Client: My target is the DNA-binding transcriptional regulator BolA from a Porticoccaceae bacterium, or possibly one domain of it: MKEPVKNKIVERLTEEFNPDFLEVINESSSHSVPLGSESHFKVILVSESFVGLNLVQRHRRVYSALSHEMENQIHALTMQTLAPKEWEDQGLKIHNSPVCLSEKV

My starting design is a 93-residue minibinder: MKSKKQAKKDAEEALRLLKEIQKAVGSQNPFYGEVVNELMELVSDFFKEGPNPAIAASLRELLVLNMKKFGQYMSPPVKKKFEKVIEILKRQQ

In silico complex, binder last:
């Protein structure tokens, strides 16, 4: 099986958050680790589960969902945790030059 | 009870220390620099939301967990800065 740790992360996060969007990126190859290593991950997770939660609460939920993997396989984890409306607004800001749109005098 | 001015000073000190940590750790491993940037975002968000003891405790736990993960890449002065950030958060209500 190729990428067993990545696949486990996808499975865990899908079960816990039923996400609108999930991307799990193995970032290990950009570090001094053996080829094929699965120790450094970036996660982009969009879920209704994050509505009403602040960033600290969202991060805690993700770390809890991956607690087994964090103890055993994952050396470093970064994440972006968004509610679906925030994801839509982020796309709009990118398209419409967010600084002008959000900070107009 | 902490004033809005003292909370702003605490936030500024914590974020300044985290920026110094980010530069030190990131020069050795860019991915851990990214992790510290995320911790900076969490700390910034926490202070914007105002004091909440449960959220402060959760944030401190996330900091401790990440210090355990990449503390081996920190010199003793850098570790001391990280511990100071945790102490600043411990003082939050």
């Amino acid at each position: 099986m190729k990428e067993p740790v990545k696949n486990k992360i996808v499975e865990r996060l899908t079960e816990e958050f039923n996400p609108d969007f999930l991307e799990v990126i193995n970032e290990s190859s950009s570090h001094s680790v053996p080829l094929g290593s699965e120790s450094h991950f970036k996660v982009i997770l969009v879920s209704e589960s994050f509505v009403g939660l602040n960033l600290v609460q969202r991060h805690r939920r993700v770390y809890s969902a991956l607690s087994h993997e964090m103890e055993n396989q994952i050396h470093a984890l970064t994440m972006q945790t968004l509610a679906p409306k925030e994801w839509e607004d982020q796309g709009l800001k990118i398209h419409n030059s967010p600084v002008c749109l959000s900070e107009k005098v | 009870m902490k004033s809005k001015k003292q909370a702003k000073k605490d936030a500024e000190e914590a974020l300044r220390l985290l920026k110094e940590i980010q530069k030190a750790v990131g020069s050795q491993n860019p991915f851990y620099g990214e992790v510290v940037n995320e911790l900076m975002e969490l700390v910034s968000d926490f202070f914007k939301e105002g004091p909440n003891p449960a959220i402060a405790a959760s944030l401190r736990e996330l900091l401790v967990l990440n210090m355990k993960k990449f503390g081996q890449y920190m010199s003793p002065p850098v570790k001391k800065k990280f511990e100071k950030v945790i102490e600043i958060l411990k003082r939050q209500q």

Where do they meet?

Consultant: The binder's second and third helices cover a site spanning the target's helical residues Leu55, Val56, His59, Arg60 and Tyr63, strand residues His40 and Ala76 to Met79, and nearby loops. Every structure and every effect on binding here is computed, and none is measured. Substitutions are always in the binder, and the residues they contact belong to the target. Each mutant is compared with the baseline, the best design so far.

Client: What about Tyr32 to Phe with Asn66 to Trp?

Consultant: Tyr32, in helix 2, rests on the target's Ala76, and Asn66, in helix 3, hydrogen-bonds to Tyr63. The mutant is predicted to bind worse. Trp66 keeps that bond and reaches Ala76 and Leu77, but Phe32 has no steady partner, and the binder's Glu61 and Leu62 stop packing against Arg60. The bulky indole may shift helix 3.

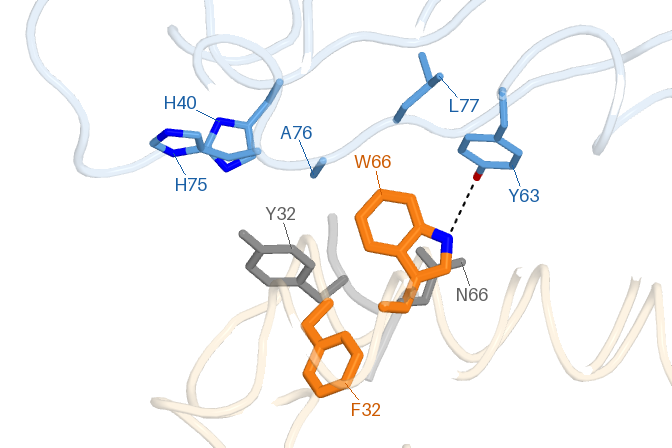
Asn66 to Trp and Tyr32 to Phe near the target's Tyr63, Ala76 and Leu77, with old side chains gray, new ones orange and target residues blue. Dashes in these pictures mark polar contacts in a single prediction; only those that persist from model to model count as bonds in the text.

Client: And Leu65 to Thr alone?

Consultant: Leu65, in helix 3, lies against the target's Tyr63. The substitution is predicted to strengthen binding, so Thr65 enters the baseline. It touches the same tyrosine, leaving the gain unexplained by contacts, though a smaller, partly polar side chain may fit more comfortably.

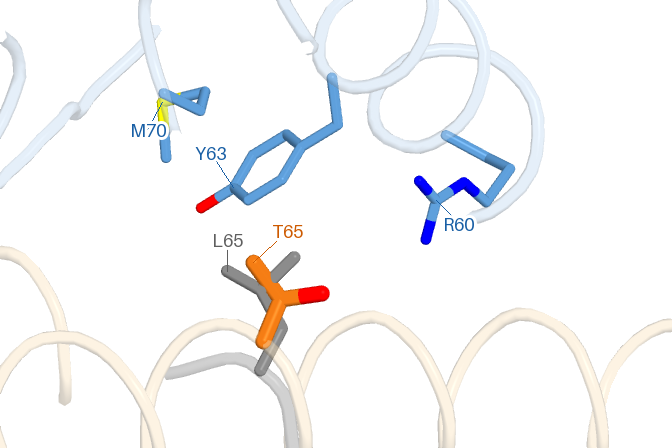
Leu65 to Thr beside the target's Arg60, Tyr63 and Met70.

Client: How does Phe31 to Ile with Glu38 to Phe fare?

Consultant: Both are in helix 2. Phe31 spreads over the target's Glu27, His31, His40, Phe41 and Ala76 to Thr78. Glu38 packs against Thr78 and Met79, hydrogen-bonding to His59 and the Met79 backbone. Predicted affinity decreases sharply, and no reliable complex emerges. Phenylalanine cannot make those hydrogen bonds, which may be part of the cause.

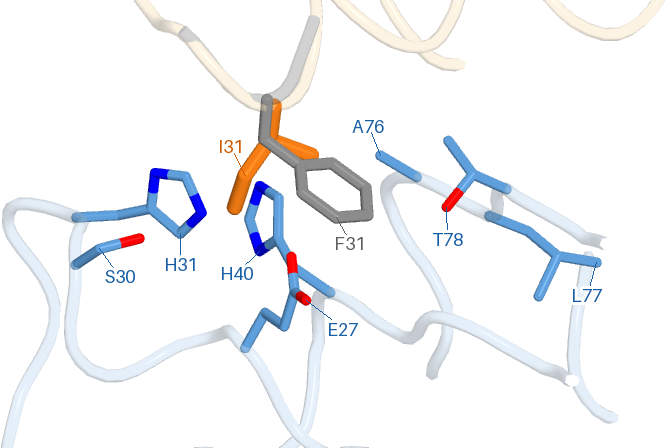
Phe31 to Ile, overlaid on the baseline's pose, near the target's Glu27, His31, His40 and Ala76.

Client: Suppose the same positions change differently, Phe31 to Lys and Glu38 to Met.

Consultant: That replaces the same broad aromatic contact and the same hydrogen bonds. The mutant comes out far behind in the prediction, again with an uncertain placement. Position 38 once more lacks a polar tip, although a charge on the partly nonpolar patch under position 31 could also hurt.

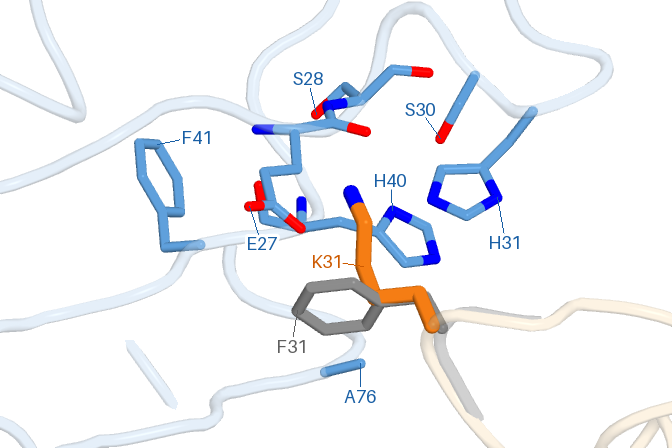
Phe31 to Lys, overlaid on the baseline's pose, near the target's Glu27, His40 and Phe41.

Client: What happens with Tyr32 to Leu and Glu38 to Gln?

Consultant: Tyr32 touches only Ala76, while Glu38 bridges the target's His59 and its Thr78 and Met79 strand. The pair is computed to be favorable, and both join the baseline. Leu32 just grazes Ala76. Gln38 gives up the His59 hydrogen bond but keeps the strand packing and backbone bond. A neutral amide may be easier to bury than a carboxylate, though either substitution could supply the gain.

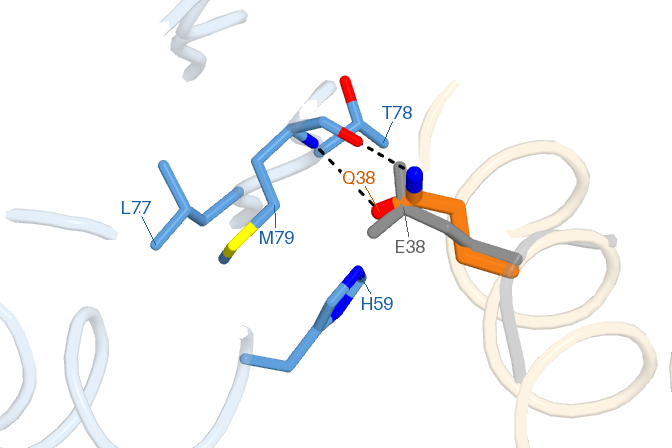
Glu38 to Gln beside the target's His59, Thr78 and Met79.

Client: Then Phe31 to Met with Phe46 to Leu?

Consultant: In this baseline Phe31 lies on the target's Glu27, His40 and Ala76, and Phe46, further along helix 2, brushes Val56. The combination is predicted to weaken binding. Met31 contacts a broad patch, but Leu46 has no lasting contact, and the binder's Glu49 loses its hydrogen bond to Asn54. The cost may lie at that end of the helix.

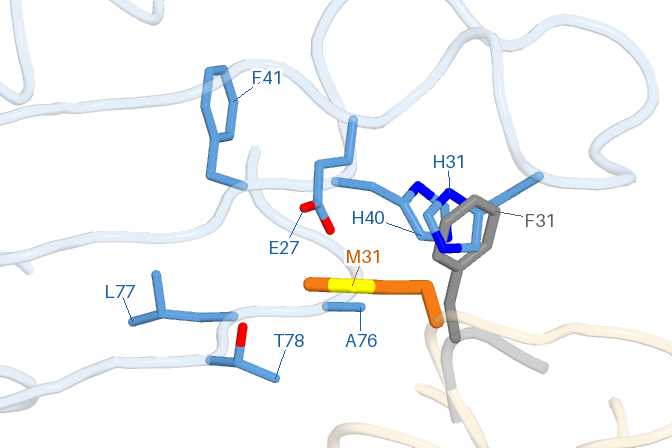
Phe31 to Met among the target's His31, His40, Phe41 and Ala76 to Thr78.

Client: What of Leu42 to Phe with Glu61 to Pro?

Consultant: Leu42, in helix 2, nestles against the target's Leu55, Val56 and His59. Glu61, in helix 3, forms a salt bridge with Arg60. This mutant is predicted to bind much worse and has no dependable pose. Proline removes the charge and tends to disrupt helices, while phenylalanine may crowd the leucine's niche.

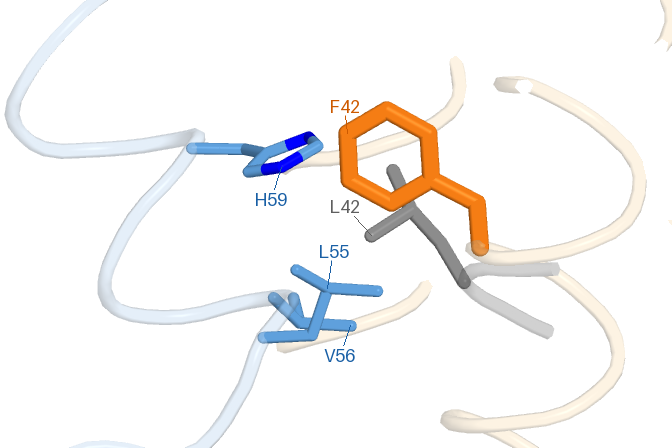
Leu42 to Phe with the target's Leu55, Val56 and His59.

Client: How about Ile55 to Asn and Ser58 to Val?

Consultant: Early in helix 3, Ile55 covers the target's Val56 and Gln57, and Ser58 touches Arg60. The pair is computed to be strongly unfavorable. Asn55 hydrogen-bonds to Gln57 but leaves Val56, Val58 touches Val56 and Arg60, and the binder's Gln38 stops packing against Met79. The new contacts may be a poor trade for the isoleucine's nonpolar cover.

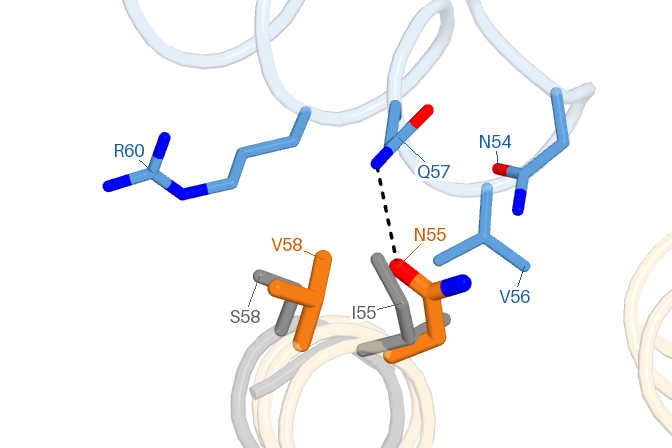
Ile55 to Asn and Ser58 to Val near the target's Val56, Gln57 and Arg60.

Client: And Ile55 to Thr with Leu62 to Phe?

Consultant: Ile55 sits on Val56 and Gln57, and Leu62, midway along helix 3, contacts the target's His59 and Tyr63. Predicted affinity decreases greatly. Thr55 retains Val56 and Phe62 adds Arg60. Hydrogen bonds appear from the binder's Asp45 and Ser58, but its Thr65 and Asn66 both lose Tyr63, and Gln38 loses packing with Met79. The larger ring may pry the neighboring contacts apart.

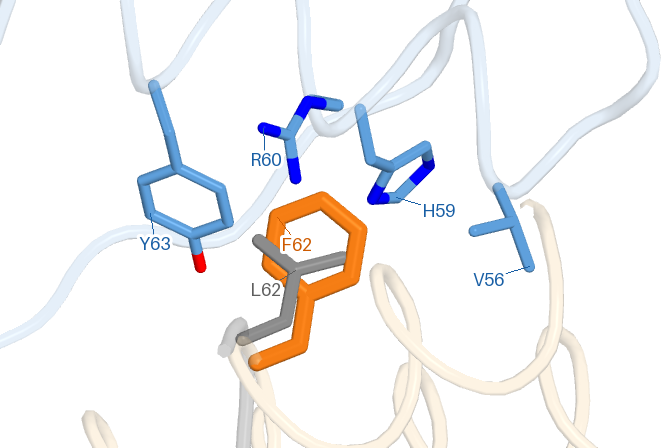
Leu62 to Phe among the target's His59, Arg60 and Tyr63.

Client: What do Glu41 to Phe and Leu59 to Ala do?

Consultant: Glu41, in helix 2, leans on the target's Leu55, and Leu59, in helix 3, on Val56. They come out far behind in the prediction, without a trustworthy arrangement of the chains. Alanine probably leaves a gap over Val56, but the phenylalanine's share cannot be separated.

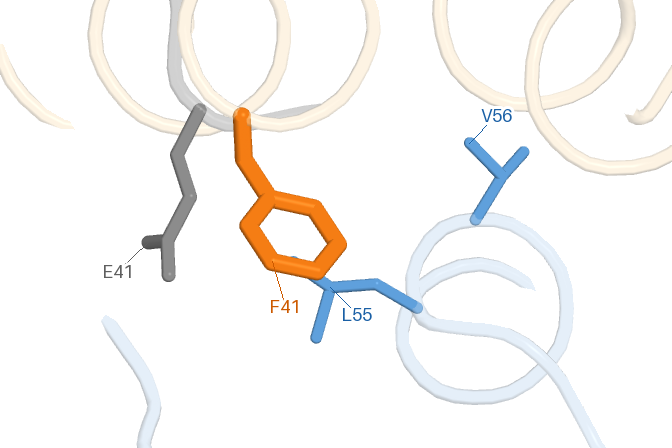
Glu41 to Phe, overlaid on the baseline's pose, near the target's Leu55 and Val56.

Client: What about Gln38 to Ser with Leu42 to Gln?

Consultant: Gln38 holds the target's Thr78 and Met79, including the backbone bond, and Leu42 meets Leu55, Val56 and His59. The substitutions are predicted to weaken binding severely, and the docking becomes uncertain. Serine is probably too short to reach the strand, and glutamine puts a polar group against nonpolar side chains.

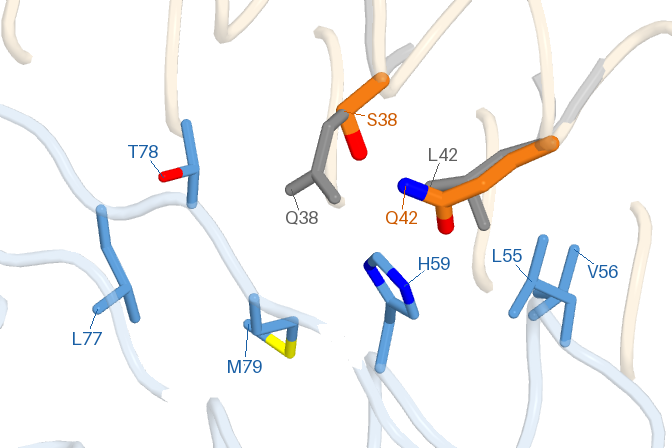
Leu42 to Gln and Gln38 to Ser, overlaid on the baseline's pose, near the target's Leu55, Val56, His59 and Met79.

Client: How do Val85 to Ile and Lys90 to Glu compare?

Consultant: Both lie in helix 4, with no regular target contact. The mutant is predicted to bind worse. Neither new residue reaches the target, yet the binder's Phe31 slips off Glu27 and Gln38 stops packing against Met79. The effect is presumably indirect, and the contacts do not reveal its route.

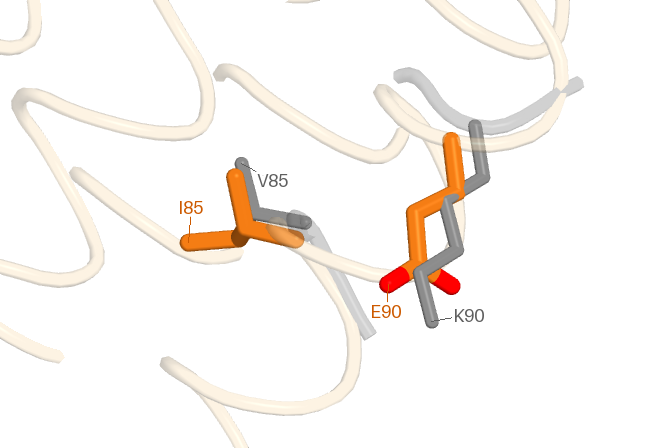
Val85 to Ile and Lys90 to Glu, with no target residue close enough to draw.

Client: And Glu41 to Leu with Thr65 to Asp?

Consultant: Glu41 touches the target's Leu55, and Thr65 its Tyr63. The pair is computed to be highly unfavorable. Leu41 still meets Leu55, but Asp65 leaves Tyr63, while the binder's Gln38 lets go of Met79 and Phe31 of Glu27. A carboxylate may be a poor partner for the tyrosine ring, though Leu41 could contribute too.

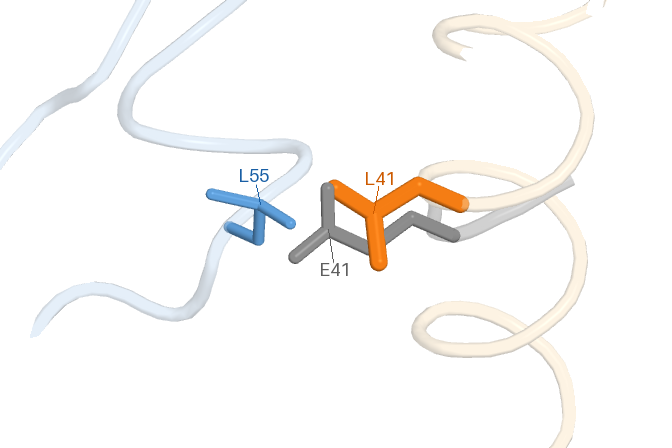
Glu41 to Leu beside the target's Leu55.

Client: What if Phe31 to Met is paired with Leu62 to Ile?

Consultant: Phe31 contacts the target's Glu27, His40 and Ala76, and Leu62 its His59 and Tyr63. This mutant comes out ahead in the prediction and becomes the baseline. Met31 keeps Glu27 and His40, the binder's Val35 picks up Ala76, and Ile62 adds Arg60. Isoleucine may widen the contact without phenylalanine's bulk. Met31 also appears in a mutant predicted to bind worse, so its own value is unclear.

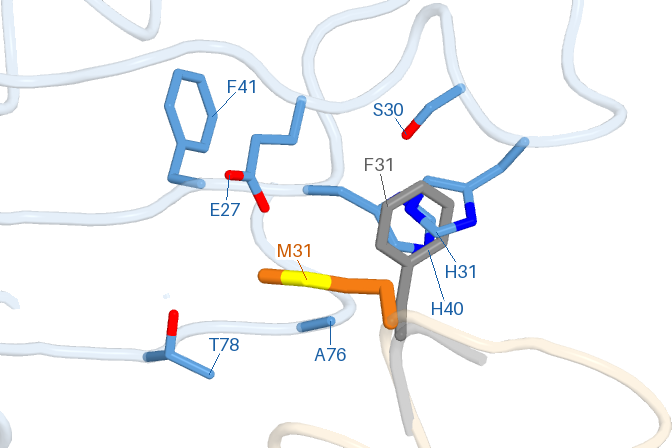
Phe31 to Met near the target's Glu27, His40 and Ala76.

Client: What comes of Asn29 to Asp with Ala54 to Asp?

Consultant: Asn29, in a loop, only skims the target's His40, and Ala54, in helix 3, has no steady partner. Predicted affinity is essentially unchanged, so the baseline stays. Asp29 hydrogen-bonds to the target's His31 and His40, the binder's Met31 gains Phe41, and Asp54 stays free. Bonds at the rim may merely replace bonds to water.

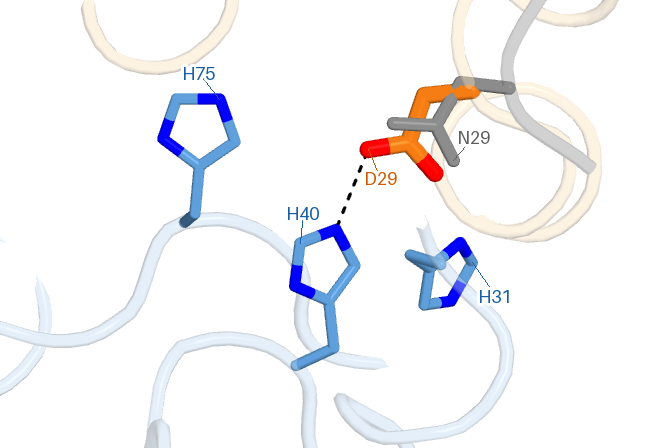
Asn29 to Asp near the target's His31, His40 and His75.

Client: And Glu49 to Gln with Lys69 to Glu?

Consultant: Glu49, in helix 2, hydrogen-bonds to the target's Asn54. Lys69, in helix 3, bonds to the backbone of Met70 and Ile74 and lies against Met70 and His75. Predicted affinity decreases steeply, with no convincing complex. Lysine can donate hydrogen bonds to backbone carbonyls and glutamate cannot, so I suspect the charge reversal, although it is not isolated.

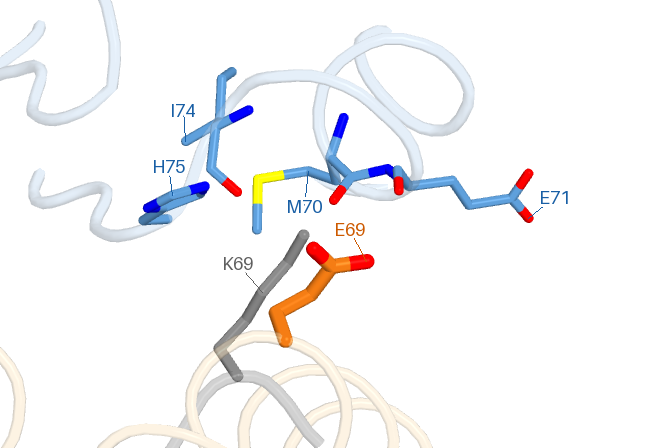
Lys69 to Glu, overlaid on the baseline's pose, near the target's Met70, Glu71, Ile74 and His75.

Client: How does Asp45 to Asn with Ile55 to Thr do?

Consultant: Asp45, in helix 2, touches the target's Leu55, and Ile55 its Val56 and Gln57. The mutant comes out about level in the prediction and is not carried forward. Asn45 keeps Leu55, while Thr55 keeps Val56 and trades Gln57 for a hydrogen bond to Asn54. Threonine seems tolerable here, which points toward Phe62 as the trouble in the earlier Thr55 mutant.

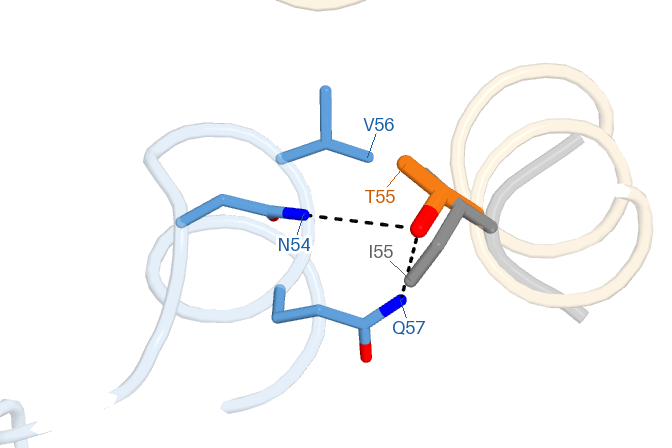
Ile55 to Thr beside the target's Asn54, Val56 and Gln57.

Client: What about Leu42 to Ile and Glu61 to Ile?

Consultant: Leu42 fits against the target's Leu55, Val56 and His59, and Glu61 pairs with Arg60. The mutant is predicted to bind far worse. Ile42 misses Val56, and Ile61 touches Arg60 without a salt bridge. Either the altered branching or the lost charge could be responsible.

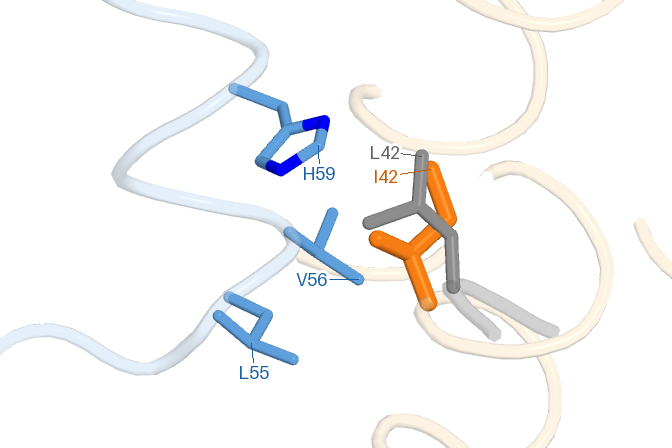
Leu42 to Ile with the target's Leu55, Val56 and His59.

Client: And Met31 to Gln with Leu42 to Tyr?

Consultant: Met31 lies on the target's Glu27 and His40, and Leu42 on Leu55, Val56 and His59. The pair is predicted to weaken binding greatly. Gln31 leaves Glu27 and hydrogen-bonds to the target's His31. Tyr42 keeps the leucine's partners and bonds to His59, but the binder's Gln38 loses its packing there. The ring may crowd that spot, or position 31 may prefer a nonpolar residue.

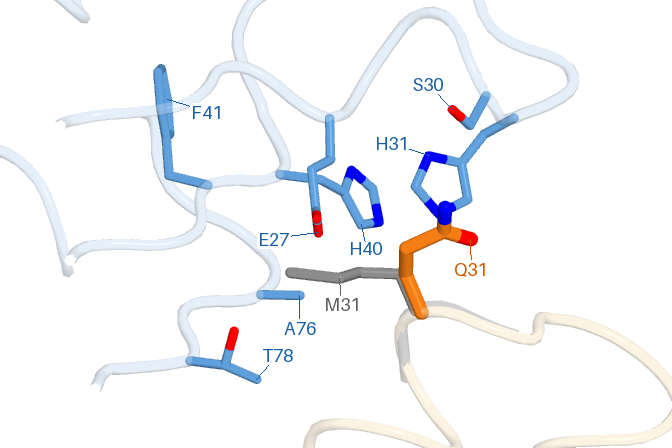
Met31 to Gln near the target's Glu27, His31 and His40.

Client: Which design is best overall?

Consultant: The one carrying Phe31 to Met, Tyr32 to Leu, Glu38 to Gln, Leu62 to Ile and Leu65 to Thr. It is predicted to bind far better than the start, with a confidently modelled interface: MKSKKQAKKDAEEALRLLKEIQKAVGSQNPMLGEVVNQLMELVSDFFKEGPNPAIAASLREILVTNMKKFGQYMSPPVKKKFEKVIEILKRQQ

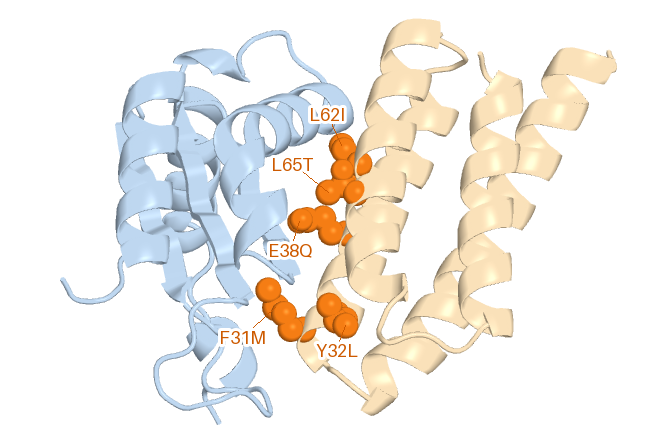
The whole final complex, with the target pale blue, the binder pale orange and side chains that differ from the start as orange spheres.

Client: So what does this target want from a binder?

Consultant: The predictions favor aliphatic cover for the target's Leu55 and Val56, from the binder's Leu42, Leu59 and Ile55, with threonine apparently tolerated at 55. Every mutant replacing Leu42 fares much worse in the prediction, though each carries a second substitution. Along the target's Arg60 and Tyr63, they favor modest side chains, the binder's Ile62, Thr65 and Asn66. At position 31, methionine or phenylalanine serves against the target's His40.

The favored designs also keep specific polar links from binder to target: Gln38 to the Met79 backbone, Glu49 to Asn54, Glu61 to Arg60, and Lys69 to the Met70 and Ile74 backbone. Mostly on the evidence of paired substitutions, the predictions argue against aromatic bulk at binder positions 42, 62 and 66, acids at 65 and 69, a short or nonpolar residue at 38, and losing the charge at 61. Extra hydrogen bonds alone bring no dependable predicted gain, so the predictions favor a close fit that leaves these links intact.